# Fitting a helical minibinder to an ArsR-type domain

Near the C-terminus of the target, a phenylalanine sat beside a tyrosine, offering a broad aromatic surface. The target was an HTH arsR-type domain-containing protein from Candidatus Staskawiczbacteria, and its partner was an 81-residue minibinder with three helices. All structures here, and all gains, losses and neutral effects, were estimated by computation rather than measured.

Target sequence: MEDKDLIKILKAVANENRFIILKCLCKSKELSVGDLAEMTKSPFRSVSSDISVLRKANLVQTRNHCSNRLYSINNSSFLKGLFQYFLE

Starting binder: SNSERKRKAFRKFIIPLAREIIERMAKSKKGKKDKEEVKEDIEELVEILKQIIKLAPPEFGPDDVEEIIDRLDELKDEFLS

A model of the two together, with the target as the first chain:
């Protein structure tokens, strides 16, 4: 993994709103932006923007189910160990 | 004791991780990128890690967070001196 990718990943995590989104996704298998907006009590557009940053950093992955796009933690993320300590 | 276990594990994880990343930055910047760019990247990394640590209550008390921040600053100074 290149150094610039690591900084990009860490920058994506180092935000209060995005960190909360990641915690929600660690506790639930898959969630839509609507689910996340409801759970975080944040506007849909704000959550959509934050999830886009997380996706570009490869911290989350997507799957379509019916007409909904669902998001989940990318299991190949090197930050998986860090989240383990925060969620246990 | 569960909180103590998590604090020990986090200290064991975060400082070696930071050191590994800084060392990789110093090595990968050998060619034409200068020392100033590496310094800026190291400073940015340390600030980012401080932000992440501050987002990880409730297992951490203020003394624990401060100790880790001090350790990160010491690591930064080690590479920037």

In the starting model, binder helix 1 lay along target Phe86, Tyr85, Leu82, Phe78 and Leu6, while helix 2 covered the stretch from target Ile7 to Phe19. Each round was built on the current lead and compared with it.

## Helix 2 and the edges of the site

Round 1 combined D41E and L55N, and the predicted effect was strongly negative. In helix 2, Asp41 had only grazed target Ile7, whereas Leu55 had rested against target Ala14, Asn15, Glu16 and Phe19. The variant could not be placed reliably on the target, so its new contacts were unknown.

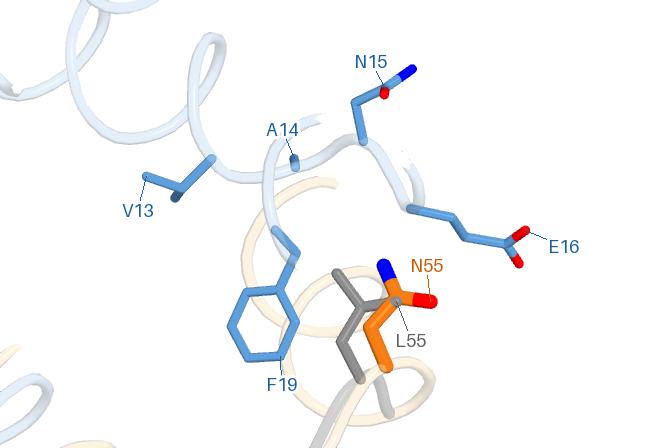
Binder change L55N near target Ala14, Asn15, Glu16 and Phe19, with the old side chain gray, the new one orange and target residues blue. These views use one predicted model apiece and draw its polar contacts as dashes; some don't hold up in repeat predictions, and the text doesn't count them.

Round 2 tested L55N alone, again with a large negative predicted effect. This change was enough to leave the binding mode uncertain. Asparagine resembles leucine in size but carries a polar amide close to its backbone, so it may have given up leucine's packing without reaching a hydrogen-bond partner.

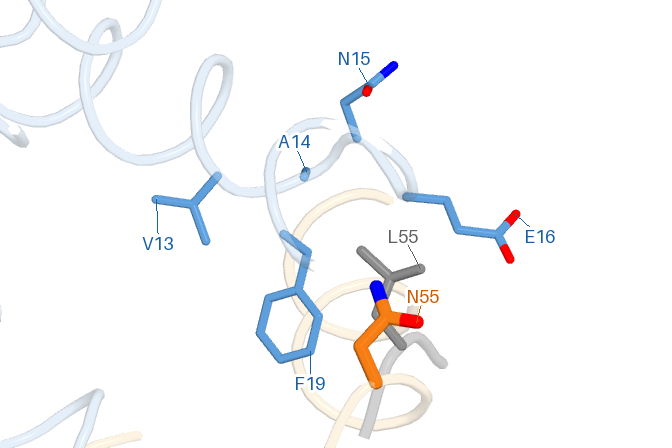
Binder change L55N beside target Val13, Ala14, Asn15, Glu16 and Phe19.

For K6M and D41N in round 3, the predicted effect was negative. Lys6, in helix 1, had donated a hydrogen bond to the backbone of target Glu88, which a methionine side chain cannot do. Position 41 also lost its charge, and without a dependable model of the complex, neither change could be singled out.

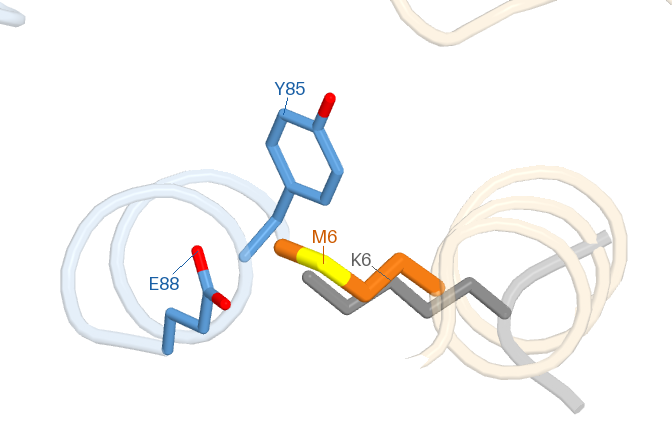
Binder change K6M near target Tyr85 and Glu88.

Round 4 brought M25L, D41S, I52M and A56S, whose joint predicted effect was sharply negative. Met25, in helix 1, had touched target Asp3 and Ile7. Ile52, in helix 2, had nestled among target Leu10, Val13, Ala14 and Phe86, while Asp41 and Ala56 made only glancing contacts. Reshaping two packed side chains may have spoiled the fit, but no trustworthy arrangement emerged. The starting design remained the current lead.

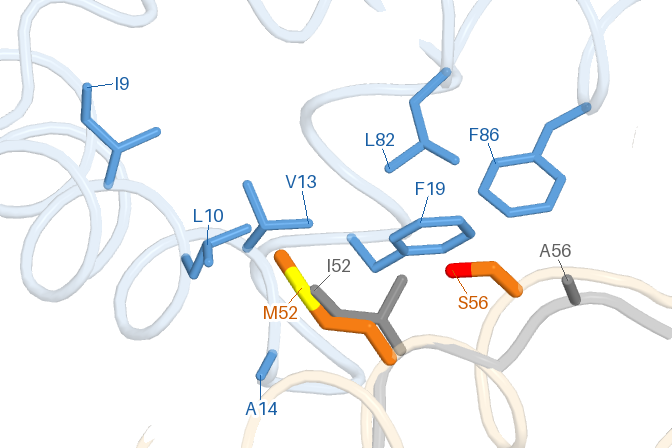
Binder changes I52M and A56S, overlaid on the earlier design's pose, near target Leu10, Val13, Ala14, Phe19 and Phe86.

## The hydrophobic face over target Ile7 and Leu10

Round 5 paired F10L with L45V, and the predicted effect was positive. In helix 1, binder position 10 shifted from target Phe86 to Tyr85. In helix 2, Leu45 had hardly reached target Leu10, but Val45 settled against both it and target Ile7. Binder Ile21 gained target Phe78, while binder Leu49 lost target Leu10. The smaller side chains perhaps let the helices seat differently, and both were carried forward.

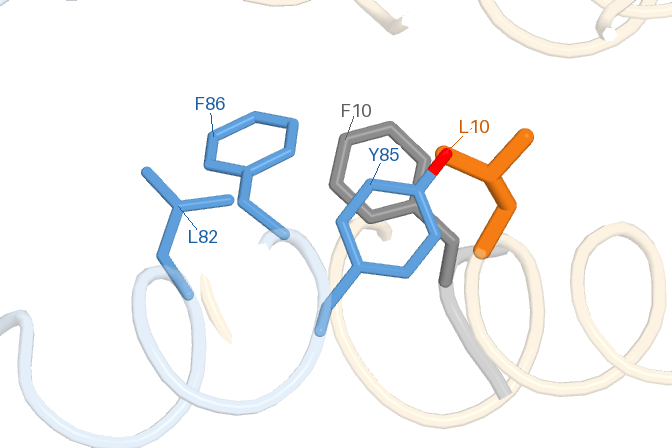
Binder change F10L beside target Leu82, Tyr85 and Phe86.

L10F, I48M and E59Q followed in round 6, with a negative predicted effect. The restored binder Phe10 returned from target Tyr85 to Phe86. Met48, in helix 2, kept isoleucine's contacts with target Leu10 and Lys11, and loop position 59 stayed off the interface. Binder Val45 lost target Ile7, suggesting that the new fit had been partly undone.

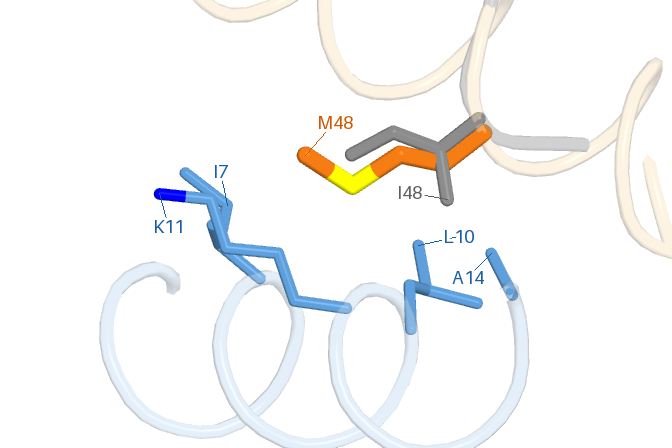
Binder change I48M near target Ile7, Leu10, Lys11 and Ala14.

In round 7, E20R, D41N and Q51L gave a strongly negative predicted effect. Position 20, in helix 1, lost a faint touch on target Phe78. Position 41 still lay against target Ile7, position 51 still skimmed target Ala14, and binder Lys6 gained a backbone hydrogen bond with target Tyr85. These small shifts did not explain so large a drop.

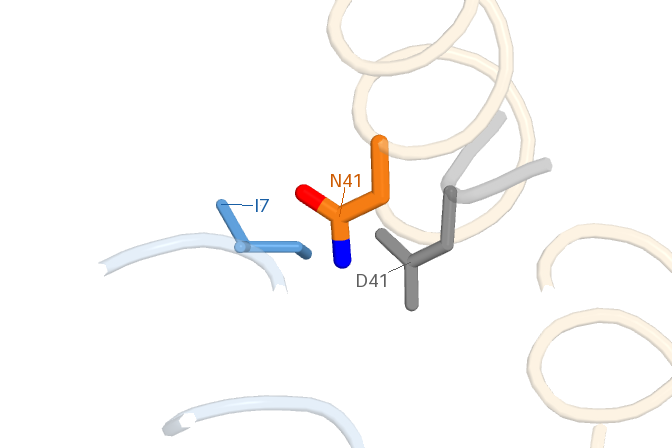
Binder change D41N beside target Ile7.

The predicted effect of round 8, D41Q with I48A, was neutral. Gln41 stayed on target Ile7, and the shorter Ala48 kept target Leu10 but released Lys11. Binder Leu10 moved from target Tyr85 to Phe86, which binder Ile53 also reached. Binder Gln51 replaced Leu55 on target Ala14, and binder Lys6 left target Glu88. Gains and losses apparently balanced, and neither change was kept.

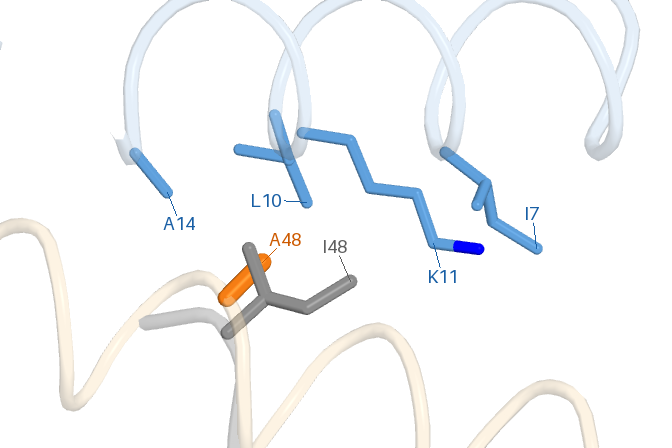
Binder change I48A near target Ile7, Leu10, Lys11 and Ala14.

Round 9 introduced E20K, I52V, L55F and E59G, and the predicted effect was negative. Val52 kept target Ala14 but traded Val13 for Phe86, while the larger Phe55 reached only the partners leucine already had. Neither Lys20 nor Gly59 held a target contact. Binder Arg24 gained a hydrogen bond to the backbone of target Met1 and a salt bridge to Asp3. Those gains may have been outweighed by poorer packing at 52 or by glycine loosening the loop.

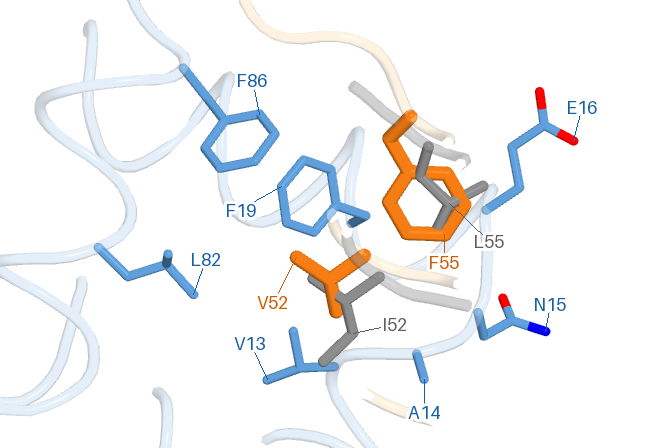
Binder changes L55F and I52V near target Val13, Ala14, Asn15, Glu16, Phe19 and Phe86.

With L17I, I21V and F60M, round 10 was predicted to be neutral. In helix 1, position 17 moved from target Phe78 and Leu79 to Leu82, and Val21 preserved the contacts with target Leu6 and Phe78. Loop position 60 lost target Tyr85, while binder Leu10, Ile14 and Ile53 gathered on target Phe86. Hydrophobic contact seemed merely redistributed, and the round 5 design stayed the current lead.

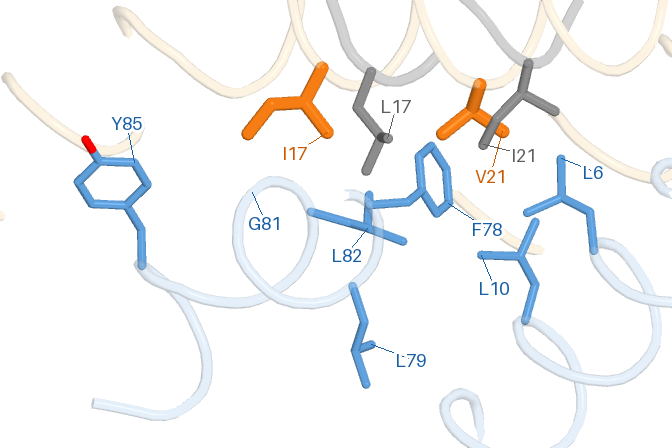
Binder changes I21V and L17I near target Leu6, Phe78, Leu79 and Leu82.

## Around target Tyr85 and Phe86

Round 11 combined A9G, I48A and A56F, for a positive predicted effect. Ala56, in the loop after helix 2, had only brushed target Tyr85, whereas Phe56 spread across target Phe19, Leu82, Tyr85 and Phe86. Ala48 again gave up target Lys11, Gly9 remained marginal beside target Tyr85, and binder Leu49 and Ile52 regained target Leu10. A ring filling an aromatic hollow was a plausible cause, although it was not tested alone. All three changes entered the current lead.

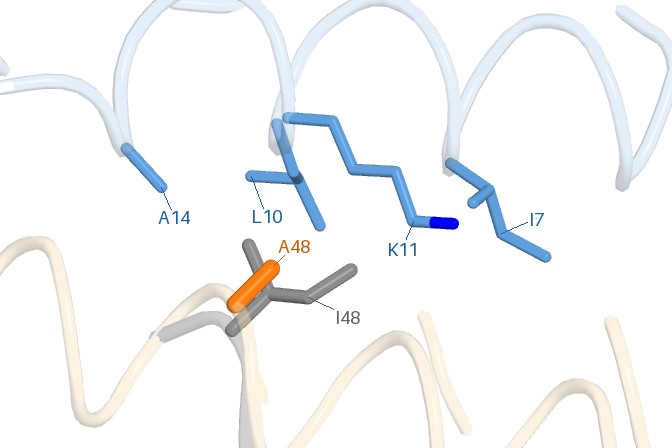
Binder change I48A beside target Ile7, Leu10, Lys11 and Ala14.

Round 12 made K6F, I21N, K76Q and F79A, and their predicted effect was positive. Lys6 had by then no lasting partner, but Phe6 lay against target Phe86. Asn21 kept target Leu6 and let go of Phe78, while positions 76 and 79, in helix 3, stayed clear of the target. Binder Met25 lost target Ile7, and binder Phe56 lost target Leu82. The added aromatic contact may have helped, but the credit belonged to the set, which was carried forward whole.

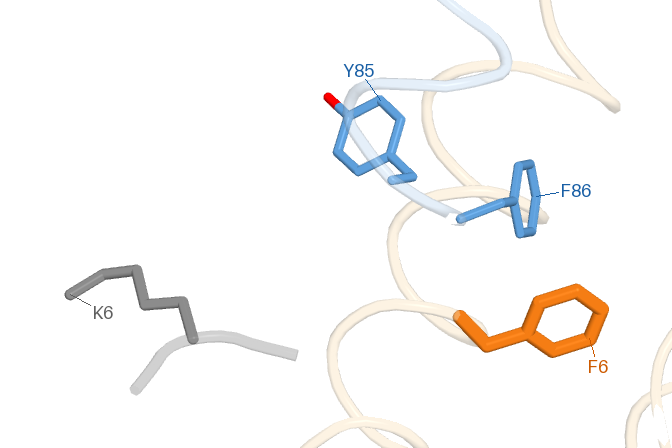
Binder change K6F near target Tyr85 and Phe86, with the old binder overlaid on the new pose.

For S3L, K35R, V46A and I68V in round 13, the predicted effect was strongly negative. These positions, spread over all three helices, had no persistent target contact before or after, so the interface offered no explanation. Trimming Val46 and Ile68 might have weakened the binder's own core.

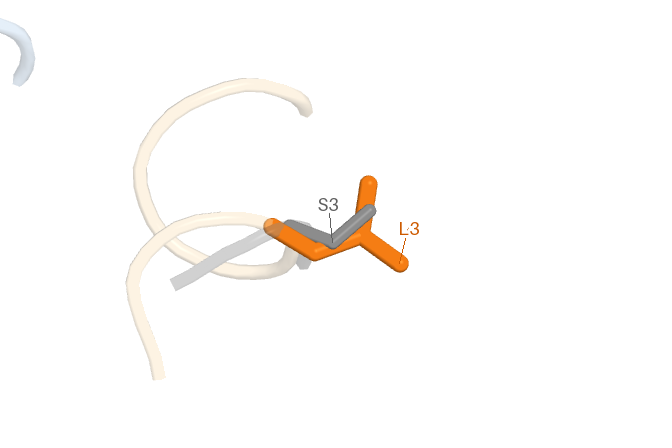
Binder change S3L, with no target residue close enough to be drawn.

Round 14 tried R5Y, K33R, D41K and E44K, and a large negative effect was predicted. Arg5, in helix 1, had hydrogen-bonded to the backbone of target Gln84 and Leu87, while loop residue Lys33 had no partner. Asp41 and Glu44 had formed salt bridges with target Lys4 and Lys11, respectively, although Asp41 also sat near the like-charged target Asp3. Placing lysines opposite lysines probably introduced repulsion, and tyrosine could hardly copy arginine's bonds. No credible pose was available to check either idea.

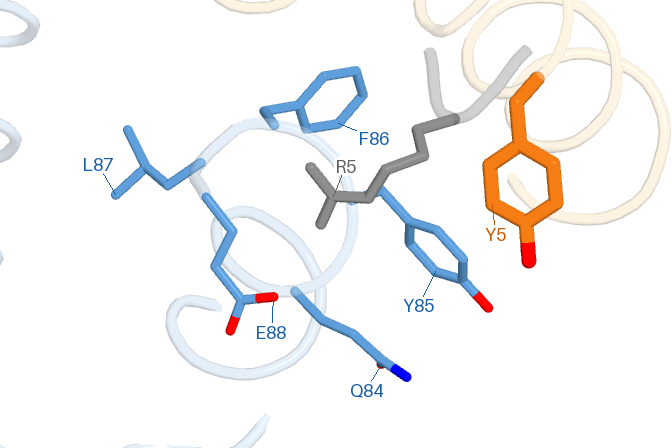
Binder change R5Y, overlaid on the earlier design's pose, near target Gln84, Tyr85, Leu87 and Glu88.

F6K, K8R, S28R and I69T, in round 15, had a neutral predicted effect. Position 6 moved from target Phe86 to Tyr85, which binder residues 8 and 13 both left. In the loop after helix 1, Arg28 made a new salt bridge with target Asp3, and binder Phe56 recovered target Leu82. Position 69 remained remote. The new contacts may have offset the lost ones, so Phe6 appeared dispensable in this combination. The set was not kept.

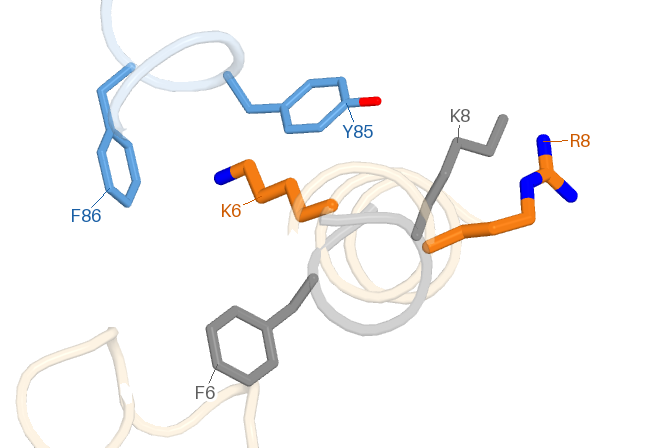
Binder changes F6K and K8R near target Tyr85 and Phe86.

Round 16 joined N2V, K8R, G9D and L49F, with a heavily negative predicted effect. Val2 lost a light touch on target Glu88, Arg8 again left target Tyr85, and Phe49 kept leucine's contact with target Leu10. Asp9 grazed target Gln84 instead of Tyr85 and Phe86. Binder Phe6 and Phe13 lost target Phe86 and Tyr85, respectively, though binder Ile52 gained target Leu82 and binder Pro57 gained target Phe86. A carboxylate beside the aromatic patch possibly displaced helix 1, but its role was not isolated.

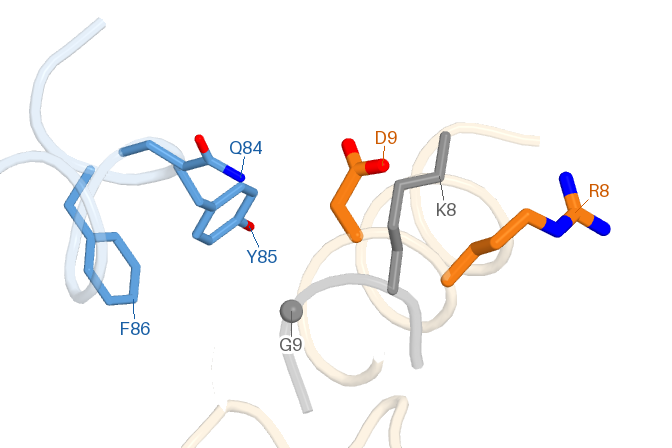
Binder changes G9D and K8R near target Gln84, Tyr85 and Phe86.

## The target's Asn15 loop and the Phe78 patch

Round 17 made the single change L55Q, and the predicted effect was neutral. Gln55 kept leucine's packing with target Ala14 and Asn15, lost it with Glu16 and Phe19, and hydrogen-bonded to the backbone of target Val13, Asn15 and Glu16. Glutamine is one carbon longer than asparagine, which may have let it find partners that Asn55 could not, although the two were tested in different leads. Leu55 was retained.

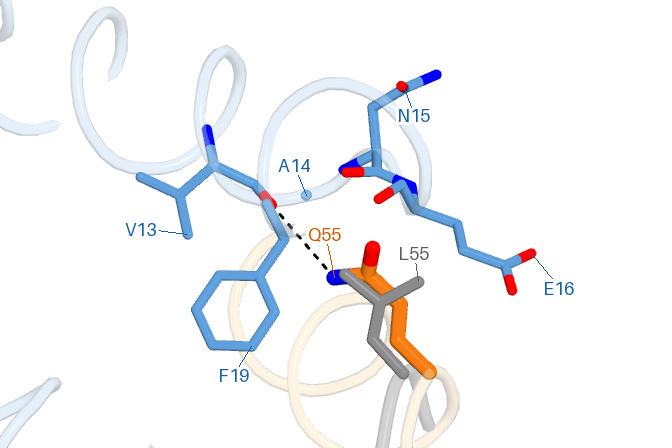
Binder change L55Q beside target Val13, Ala14, Asn15, Glu16 and Phe19.

For L17F, alone in round 18, the predicted effect was positive. Leu17 had touched only target Phe78, whereas Phe17 also reached target Leu6 and Leu10, and binder Ile52 gained target Phe78. The broad ring probably filled a space between target helices that smaller aliphatic side chains left open. This variant became the current lead.

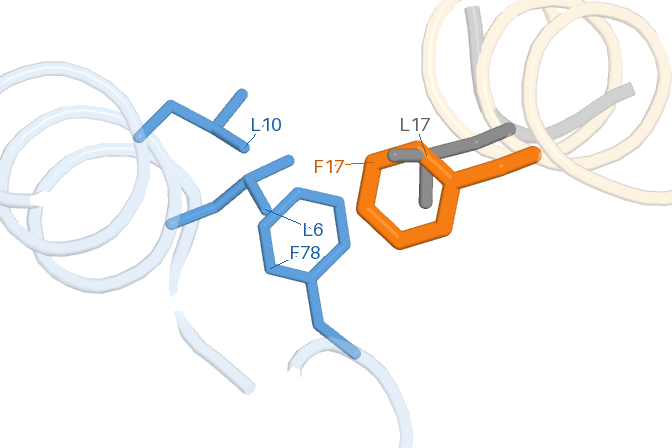
Binder change L17F among target Leu6, Leu10 and Phe78.

Round 19 combined L10F, N21R, L49A and F56I, and the predicted effect was strongly negative. Binder Leu10 had lain on target Phe86, Asn21 on target Leu6, Leu49 on target Leu10 and Phe78, and Phe56 on target Phe19 and Phe86. The variant's placement was too uncertain to interpret. Adding bulk and charge on helix 1 while shrinking residues 49 and 56 plausibly disrupted the hydrophobic fit.

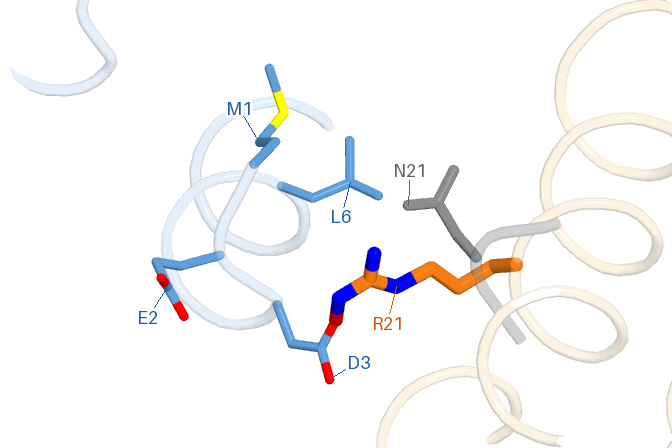
Binder change N21R near target Met1, Glu2, Asp3 and Leu6.

## The interface as a whole

The round 18 design was the overall best, with a confidently modelled interface and a large positive predicted effect relative to the start. It carried K6F, A9G, F10L, L17F, I21N, L45V, I48A, A56F, K76Q and F79A.

Final binder: SNSERFRKGLRKFIIPFARENIERMAKSKKGKKDKEEVKEDIEEVVEALKQIIKLFPPEFGPDDVEEIIDRLDELQDEALS

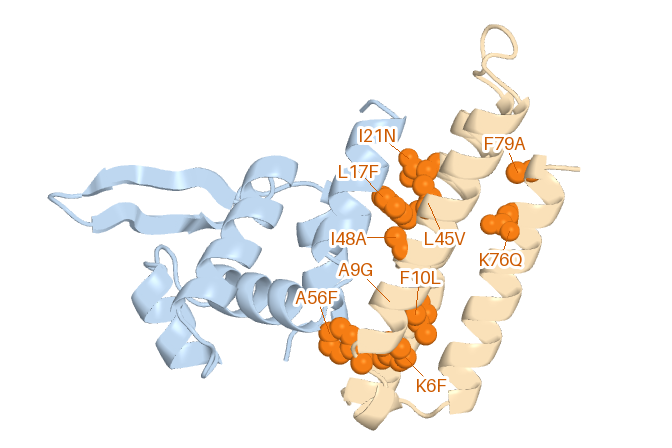
The whole final complex, with the target pale blue, the binder pale orange and the side chains that differ from the start shown as orange spheres.

The predictions favored a continuous hydrophobic face with rings in selected places. Binder Phe17, spanning target Leu6, Leu10 and Phe78, had the only benefit shown by a single change. Phe56 bridged target Phe19 and Phe86, Phe13 covered target Phe78, Leu82 and Tyr85, and binder Phe6, Leu10 and Ile14 surrounded target Phe86. Along helix 2, the favored design used compact Val45 and Ala48, with Leu49 and Ile52, around target Leu10. Position 55 accepted leucine or a backbone-bonding glutamine.

At the rim, the favored design matched charges: binder Glu37 and Asp41 faced target Lys4, Glu44 faced target Lys11, Arg24 faced target Asp3, and Arg5 held the target's C-terminal end. The clearest change to avoid was asparagine at 55. With less certainty, because they came in groups, the predictions also argued against lysines at 41 and 44, aspartate at 9, phenylalanine at 10, and shrinking residues 49 and 56 or the binder's own hydrophobic core.